Researcher: The target is the IFT80/172/WDR35 TPR domain-containing protein from Leptocylindrus danicus.

Target sequence: MLYKKCDPEQAISILLQAKPPLIYRAIKVNIRLHRWEKALELAVKSAKSAKESFICVVLWYRQKFLDAQMKTIAEDDSRNFRTYFEKFPSIDEQHVRLLRENARVQENR

Starting minibinder: MLRRLARLFGRRPTRAERRELARAVRFIVLLQADDPPEDQARAFVRIARGHGADRESMRAVLRDVRRELREDLPPRELRAFVRFARREIRR

Co-folded model of the target and the binder:
């Protein structure tokens, strides 16, 4: 199938300019495009509540991506990701599923 | 580029502006195809409203989005998306 061109920055800007902003969907754009540093940056900027953190979602999907490519990140090149992994030591699929569902419900109200 | 879309608020968008928004919405929908059609429709309307589109403009953009997605989505999913979007526009 021929992929029609669109600028990812345009898509993200459109989502963030929605009223109210569709922040989780903007982060998902970066996740789907494997733009991990940008996904983390946006998740960090939007982390205003201690209970709801998109950071865990980004960390989980990045780890799944790295695992699928048979890569080890024990000596991760990115110090930002290592710092956040140390801050969230017990990320599992069920926790991420709950965070995704909460975000989905909030943005679809 | 985005300044053009941001200036939709308070005036009727041009045909070029509607097509640009429709292409962006198509891109977003395809990247998030695992979401239910109802959730994608709500996101579309919220995007369009955030850019100042009135109901008539939202319906015009939806026609363009449908045309853009015709070859990308199964017909049943596209029909569901359009049905939910029309409902959401009325709300």
């Amino acid at each position: 199938m021929l992929y029609k061109k669109c600028d990812p920055e345009q898509a993200i800007s459109i989502l963030l300019q929605a009223k109210p902003p569709l922040i989780y969907r903007a982060i998902k754009v970066n996740i789907r495009l494997h733009r991990w540093e940008k996904a983390l940056e946006l998740a960090v900027k939007s982390a205003k509540s201690a209970k709801e953190s998109f950071i865990c979602v980004v960390l989980w999907y990045r780890q799944k991506f790295l695992d699928a490519q048979m890569k080890t990140i024990a000596e991760d090149d990115s110090r930002n990701f290592r710092t956040y992994f140390e801050k969230f030591p017990s990320i599992d699929e069920q926790h991420v599923r709950l965070l995704r569902e909460n975000a989905r419900v909030q943005e679809n109200r | 580029m985005l300044r053009r879309l941001a200036r939709l608020f308070g005036r009727r968008p041009t045909r070029a502006e509607r097509r640009e928004l429709a292409r962006a919405v198509r891109f977003i929908v395809l990247l998030q195809a695992d979401d239910p059609p109802e959730d994608q429709a709500r996101a579309f309307v919220r995007i369009a409203r955030g850019h100042g589109a009135d109901r008539e403009s939202m319906r015009a953009v939806l026609r363009d989005v449908r045309r853009e997605l015709r070859e990308d989505l199964p017909p049943r999913e596209l029909r569901a998306f359009v049905r939910f979007a029309r409902r959401e526009i009325r709300r």

Modeller: All structures and binding effects here are computed, not measured, and may be mistaken.

Researcher: Does the binder change L31→K improve recognition of the target?

Modeller: No, predicted recognition worsens. In helix 1, L31 rests against target V29 and L33. Lysine keeps the backbone hydrogen bond to target R32 but loses that packing, suggesting that this hydrophobic patch suits a nonpolar side chain. The starting design remains the reference.

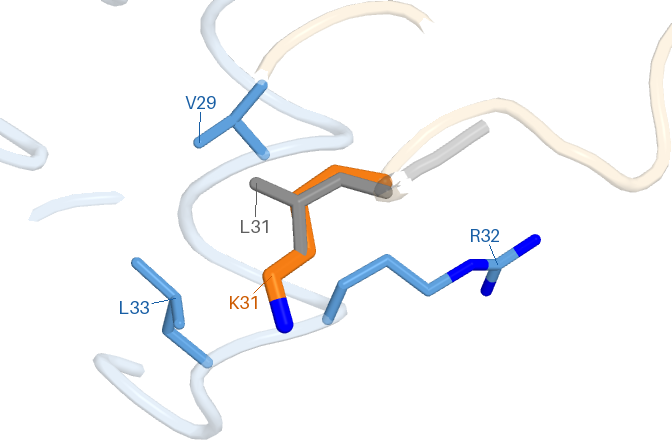
L31→K beside target V29, R32 and L33, with the old side chain gray, the new one orange and target residues blue. These views use one predicted model apiece and draw its polar contacts as dashes; the text goes by what most predictions agree on, which may be fewer bonds.

Researcher: Does the R46→Q variant enhance binding?

Modeller: Yes, it enhances predicted binding and becomes the reference. In helix 2, arginine hydrogen-bonds to the backbones of target P20, P21 and E107. Glutamine keeps the E107 bond and the packing against P20 and L22, and adds packing and a backbone-to-backbone bond with target K19. A neutral residue may settle more easily beside that lysine, at least in this version of the binder.

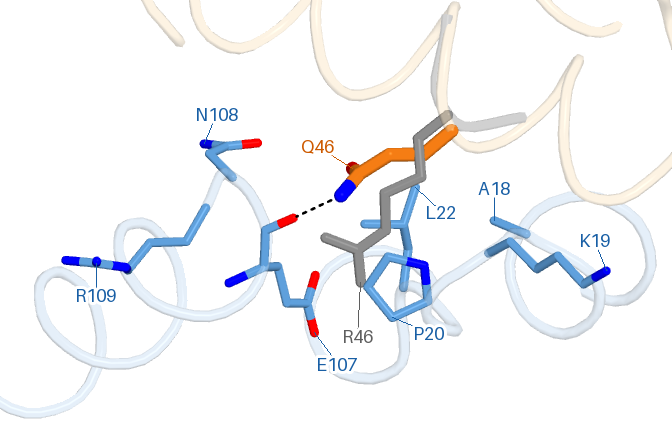
R46→Q with target K19, P20, L22 and E107.

Researcher: With M1→R, A6→H and H51→S together, is binding stronger or weaker?

Modeller: Neither; it is predicted to be about equal, so the reference stays. Binder position 1 only grazes the target either way. H6, in the opening loop, gains packing and a hydrogen bond with target Q17, while S51 in helix 2 gives up packing against target I14. These effects may cancel, or each may be small.

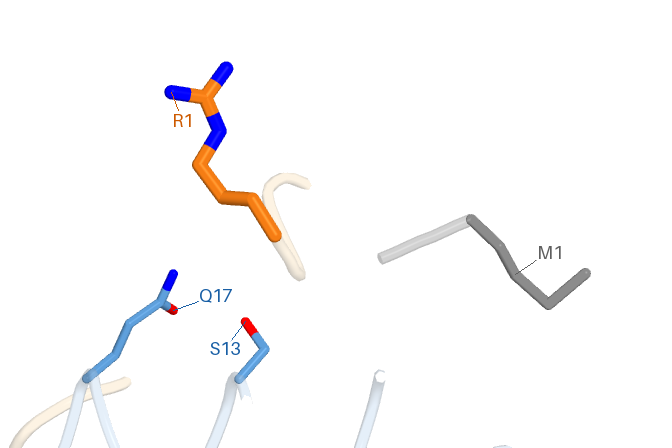
M1→R near target S13 and Q17, with the old binder overlaid on the new pose.

Researcher: Gain, loss or no change from Q32→E?

Modeller: No change in computed binding, and it is not kept. This loop residue trades hydrogen bonds with target R25 for salt bridges with target K28 and R32. An acid suits that basic patch, but binder D35 loses its own bridge to K28, and binder L31 and I47 lose some packing, plausibly evening things out.

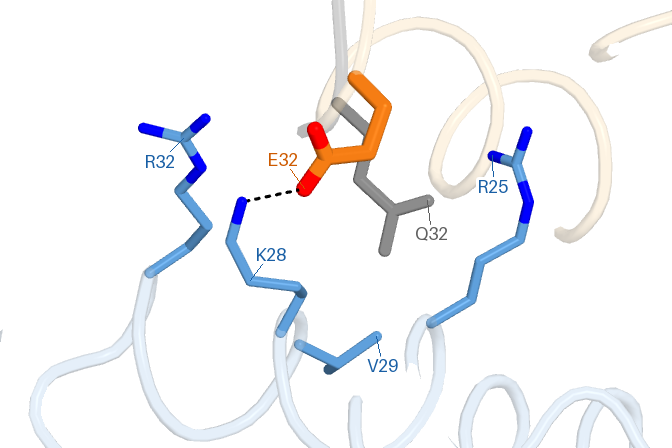
Q32→E among target R25, K28, V29 and R32.

Researcher: Do L2→N, A16→M and R19→S favour or disfavour binding?

Modeller: They do neither in the prediction, and the reference stands. Target Q10 loses its packing with binder L2 and its hydrogen bond with binder E20, so those contacts seem dispensable. Positions 16 and 19 in helix 1 make no lasting target contact before or after.

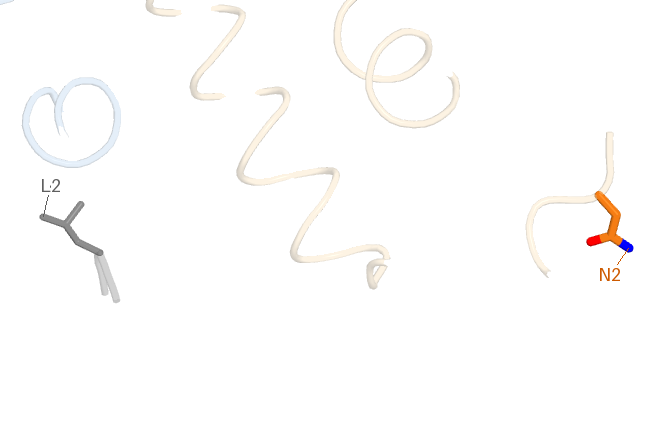
L2→N, with the old binder overlaid on the new pose and no target residue close enough to draw.

Researcher: Do L5→Y, I28→H and H51→F confer improved recognition?

Modeller: No, modelled recognition worsens, so they are dropped. Binder position 5 has no stable contact either way, and F51 still leans on target I14. In helix 1, H28 retains isoleucine's packing against target A11 and L15 and adds a hydrogen bond to A11's backbone. Burying a polar ring there may be costly, and binder L31 and I47 lose some packing, but no single change can be blamed.

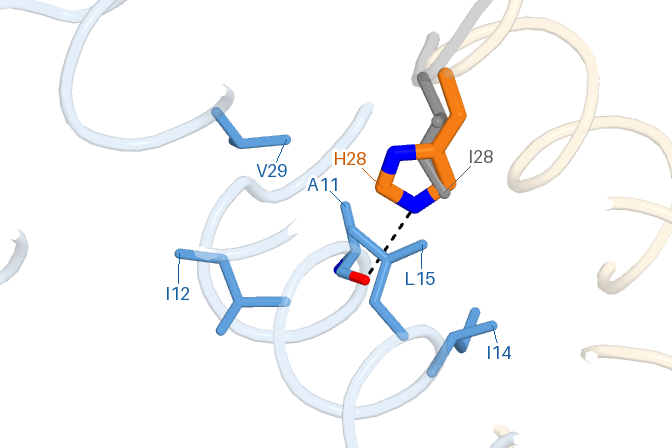
I28→H with target A11, I14, L15 and V29.

Researcher: Does the A6→D variant enhance binding?

Modeller: No, predicted binding is unaltered, and alanine stays. Neither residue holds a contact with the target from this loop position, so the added charge apparently finds no partner.

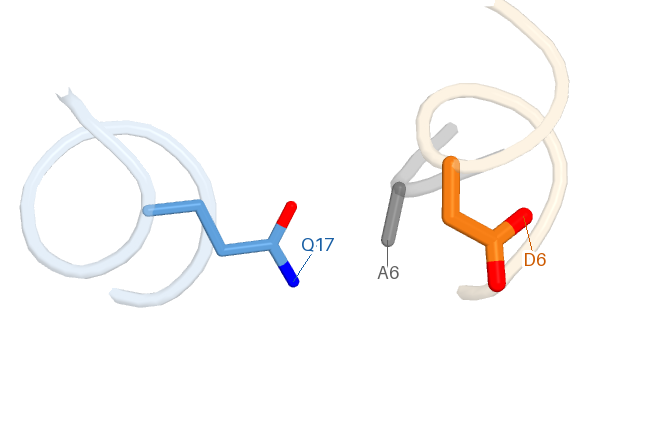
A6→D near target Q17.

Researcher: Stronger or weaker with Q40→N?

Modeller: Neither; computed binding is about equal, and glutamine stays. Q40 in helix 2 only brushes target R25, whereas the shorter asparagine hydrogen-bonds to it. Binder D39 meanwhile loses its bond to target N108, perhaps offsetting that.

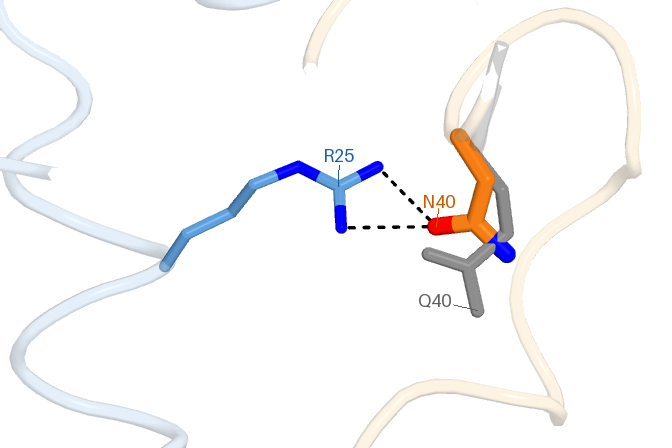
Q40→N beside target R25.

Researcher: Gain, loss or no change from L2→Y, I47→L and G50→A?

Modeller: A large predicted loss, so none is kept. In the reference, binder L2 touches target Q10, I47 nestles against target I14, L15 and L22, and G50 skims target Q17, A18 and K19. The variant has no reliable modelled placement, so its contacts cannot explain the result. Altered branching at 47 or an extra methyl at 50 might disturb the fit of helix 2, but the tyrosine could also contribute.

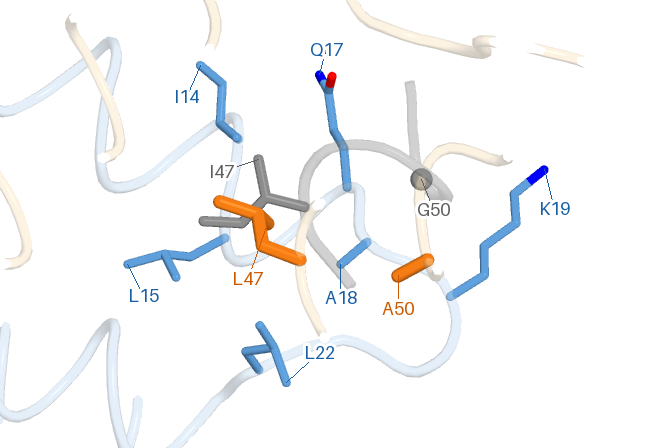
I47→L and G50→A with target I14, L15, A18 and L22.

Researcher: Does L8→P favour or disfavour binding?

Modeller: It favours predicted binding, and joins R46→Q in the reference. Leucine has no stable target contact, and proline only grazes target Q17. Elsewhere, binder A6 gains a backbone hydrogen bond to Q17 and binder R49 meets target K19, while binder H51 leaves target I14. Proline restricts the backbone, so it may help indirectly by shaping the opening loop.

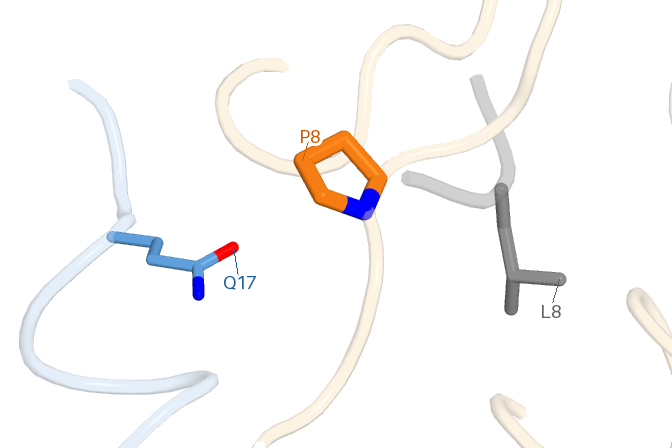
L8→P near target Q17.

Researcher: Does R26→K improve recognition?

Modeller: No; predicted recognition is unaffected, and arginine stays. From helix 1, R26 hydrogen-bonds to the backbones of target M1 and L2. Lysine keeps the charge but makes no lasting contact, suggesting that bonds to this end of the target add little.

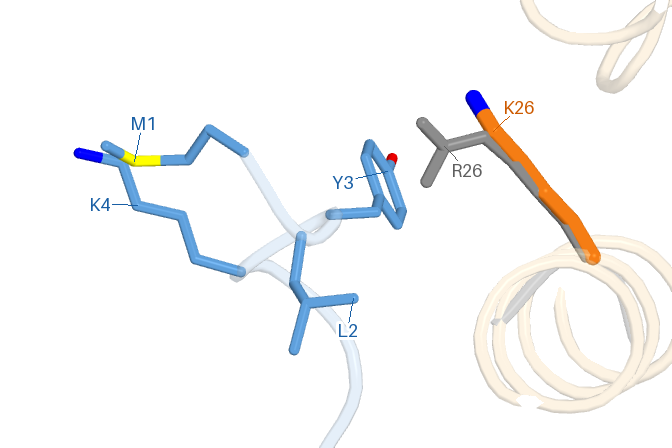
R26→K with target M1, L2, Y3 and K4.

Researcher: Does the I28→V variant enhance binding?

Modeller: No, modelled binding is unaltered, so the reference holds. Valine is a carbon smaller but still branched and nonpolar, and it covers target A11 and L15 as isoleucine does. That seems to be enough here.

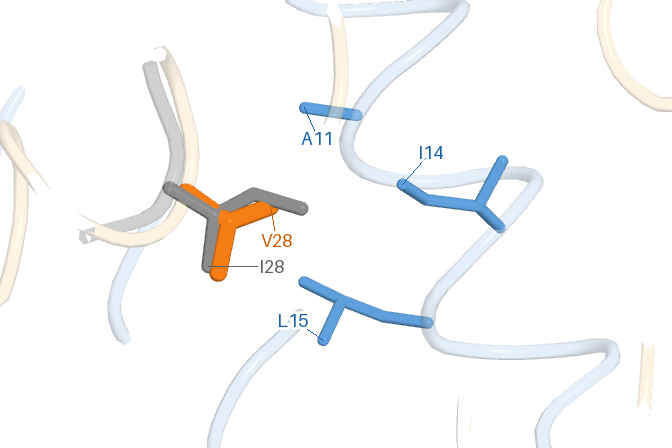
I28→V against target A11, I14 and L15.

Researcher: Is binding stronger or weaker with L2→P?

Modeller: Neither; it is predicted to be about equal, and leucine stays. In this reference, binder L2 has no persistent target contact, and proline makes none either, which probably explains the tolerance.

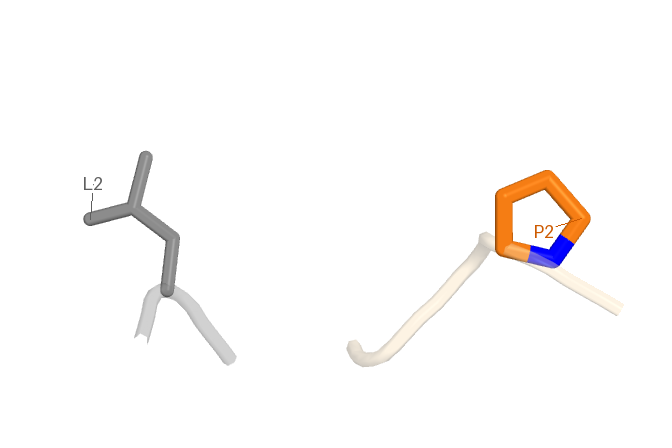
L2→P, with the old binder superimposed on the new pose and no target residue within drawing range.

Researcher: Gain, loss or no change from A43→E?

Modeller: A predicted loss, so alanine stays. A43 in helix 2 lies against target R25. Glutamate keeps that contact and adds a salt bridge, but the binder shifts. Despite new packing from helix 1, binder A6 loses its bond to target Q17, I28 its contact with target A11, and Q32 its bond to the backbone of target R25. The longer side chain may not fit without displacing the binder.

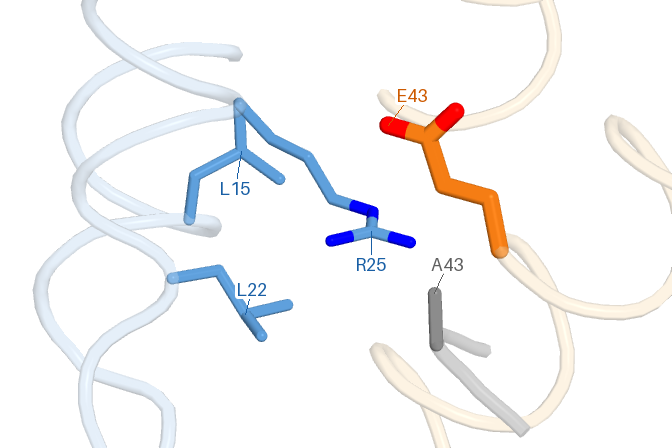
A43→E with target L15, L22 and R25.

Researcher: Does the reversal Q46→R favour or disfavour binding?

Modeller: It does neither in the prediction, so glutamine remains. Arginine gives up target K19 but bonds to the backbone of target P20, while binder L5 and H51 gain hydrogen bonds to target Q17. These may compensate. Glutamine's earlier advantage seems to depend on context, since the binder now carries P8.

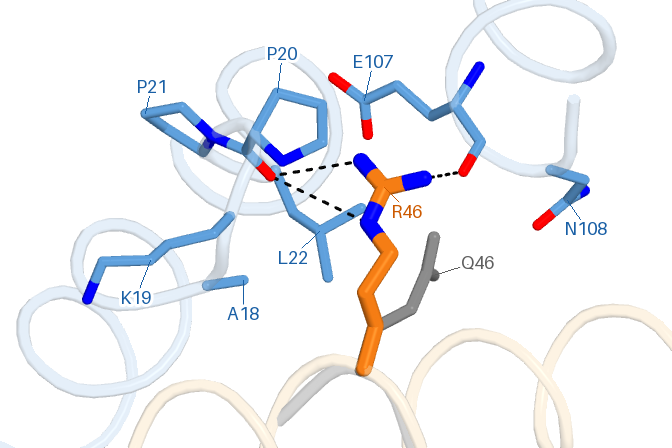
Q46→R with target K19, P20, L22 and E107.

Researcher: Does R26→M confer improved recognition?

Modeller: No; computed recognition is unaffected, and the change is not kept. Methionine replaces arginine's hydrogen bonds to target M1 and L2 with packing against target K4. Taken with the lysine variant, this suggests that neither those bonds nor the positive charge is essential.

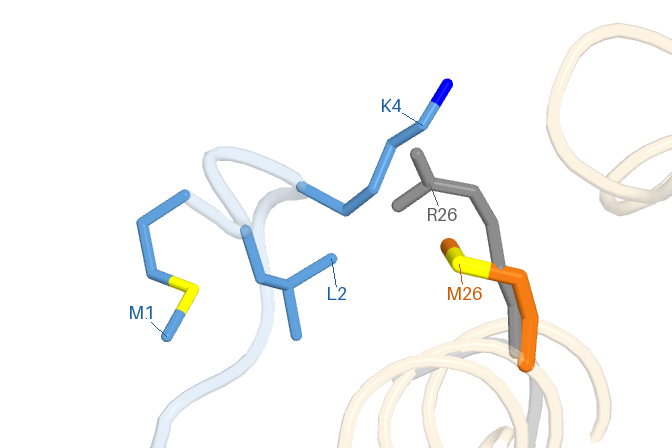
R26→M near target M1, L2 and K4.

Researcher: Does the variant with Q32→E, D35→N and D39→H enhance binding?

Modeller: Yes, it enhances predicted binding, and all three enter the reference. E32 again exchanges hydrogen bonds with target R25 for salt bridges with target K28 and R32. In the same loop, N35 gives up aspartate's bridges to R25 and K28 and hydrogen-bonds to target R104. In helix 2, H39 keeps packing against target N108 but loses the bonds to R25, R104 and N108.

Q32→E alone made no difference earlier, so removing nearby acids may let glutamate use the basic patch with less competition. The separate contributions are unresolved.

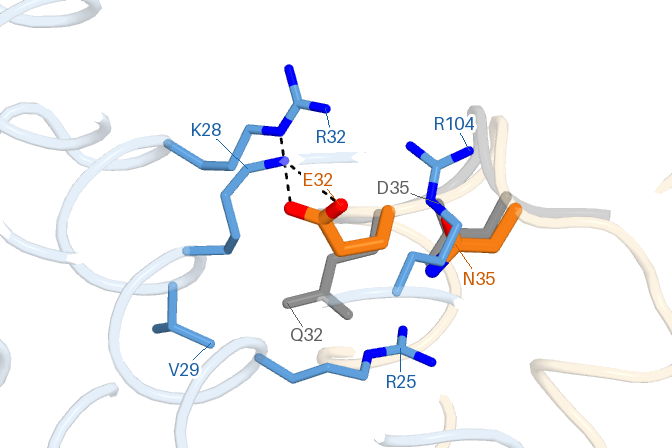
Q32→E and D35→N with target R25, K28, R32 and R104.

Researcher: Stronger or weaker with Q40→H?

Modeller: Weaker, by prediction, so glutamine stays. Binder Q40 now hydrogen-bonds to target R25, which histidine scarcely reaches, and binder E32 also loses contact with R25. Some packing returns elsewhere, apparently too little to compensate. Since asparagine could also make this bond, an amide seems better suited here than a ring.

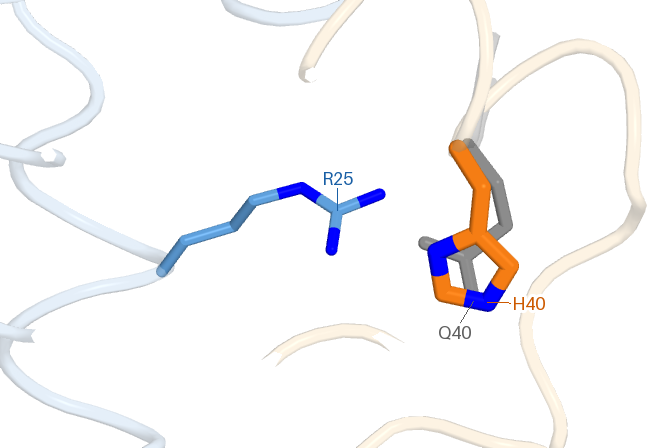
Q40→H beside target R25.

Researcher: Which design is best overall?

Modeller: The one carrying L8→P, Q32→E, D35→N, D39→H and R46→Q. It is predicted to bind far better than the start, with a confidently modelled interface.

Final sequence: MLRRLARPFGRRPTRAERRELARAVRFIVLLEADNPPEHQARAFVQIARGHGADRESMRAVLRDVRRELREDLPPRELRAFVRFARREIRR

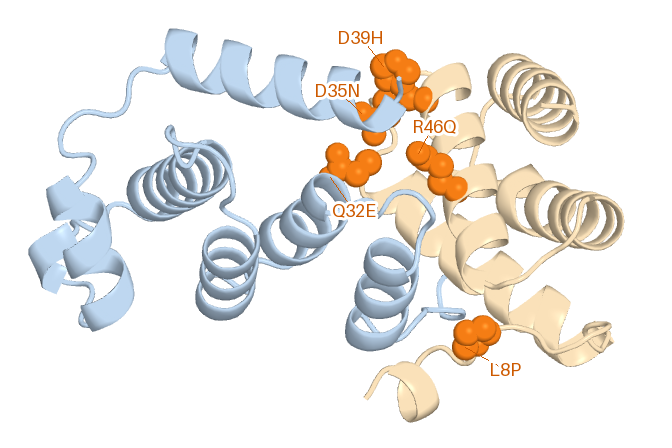
The final complex, with the target pale blue, the binder pale orange and side chains that differ from the start as orange spheres.

Researcher: What does this target want from a binder?

Modeller: The predictions favour a nonpolar face, with binder L21, F27, I28, L31 and I47 covering target A11, I14, L15, L22 and V29. Valine also serves at 28. Alongside, they favour acids at binder 32 and 34 facing target K28 and R32, in combination with N35 and H39 near target R104 and N108. An amide at binder 40 suits target R25, glutamine or arginine at 46 fits against target P20 and L22, and proline is favoured at 8. Binder positions 2, 6 and 26 appear tolerant.

They argue against lysine at binder 31, histidine at 40, and glutamate in place of the small alanine at 43, even though it forms a salt bridge. Histidine at 28 and the changes at 47 and 50 also call for caution, though they appear only in combined variants.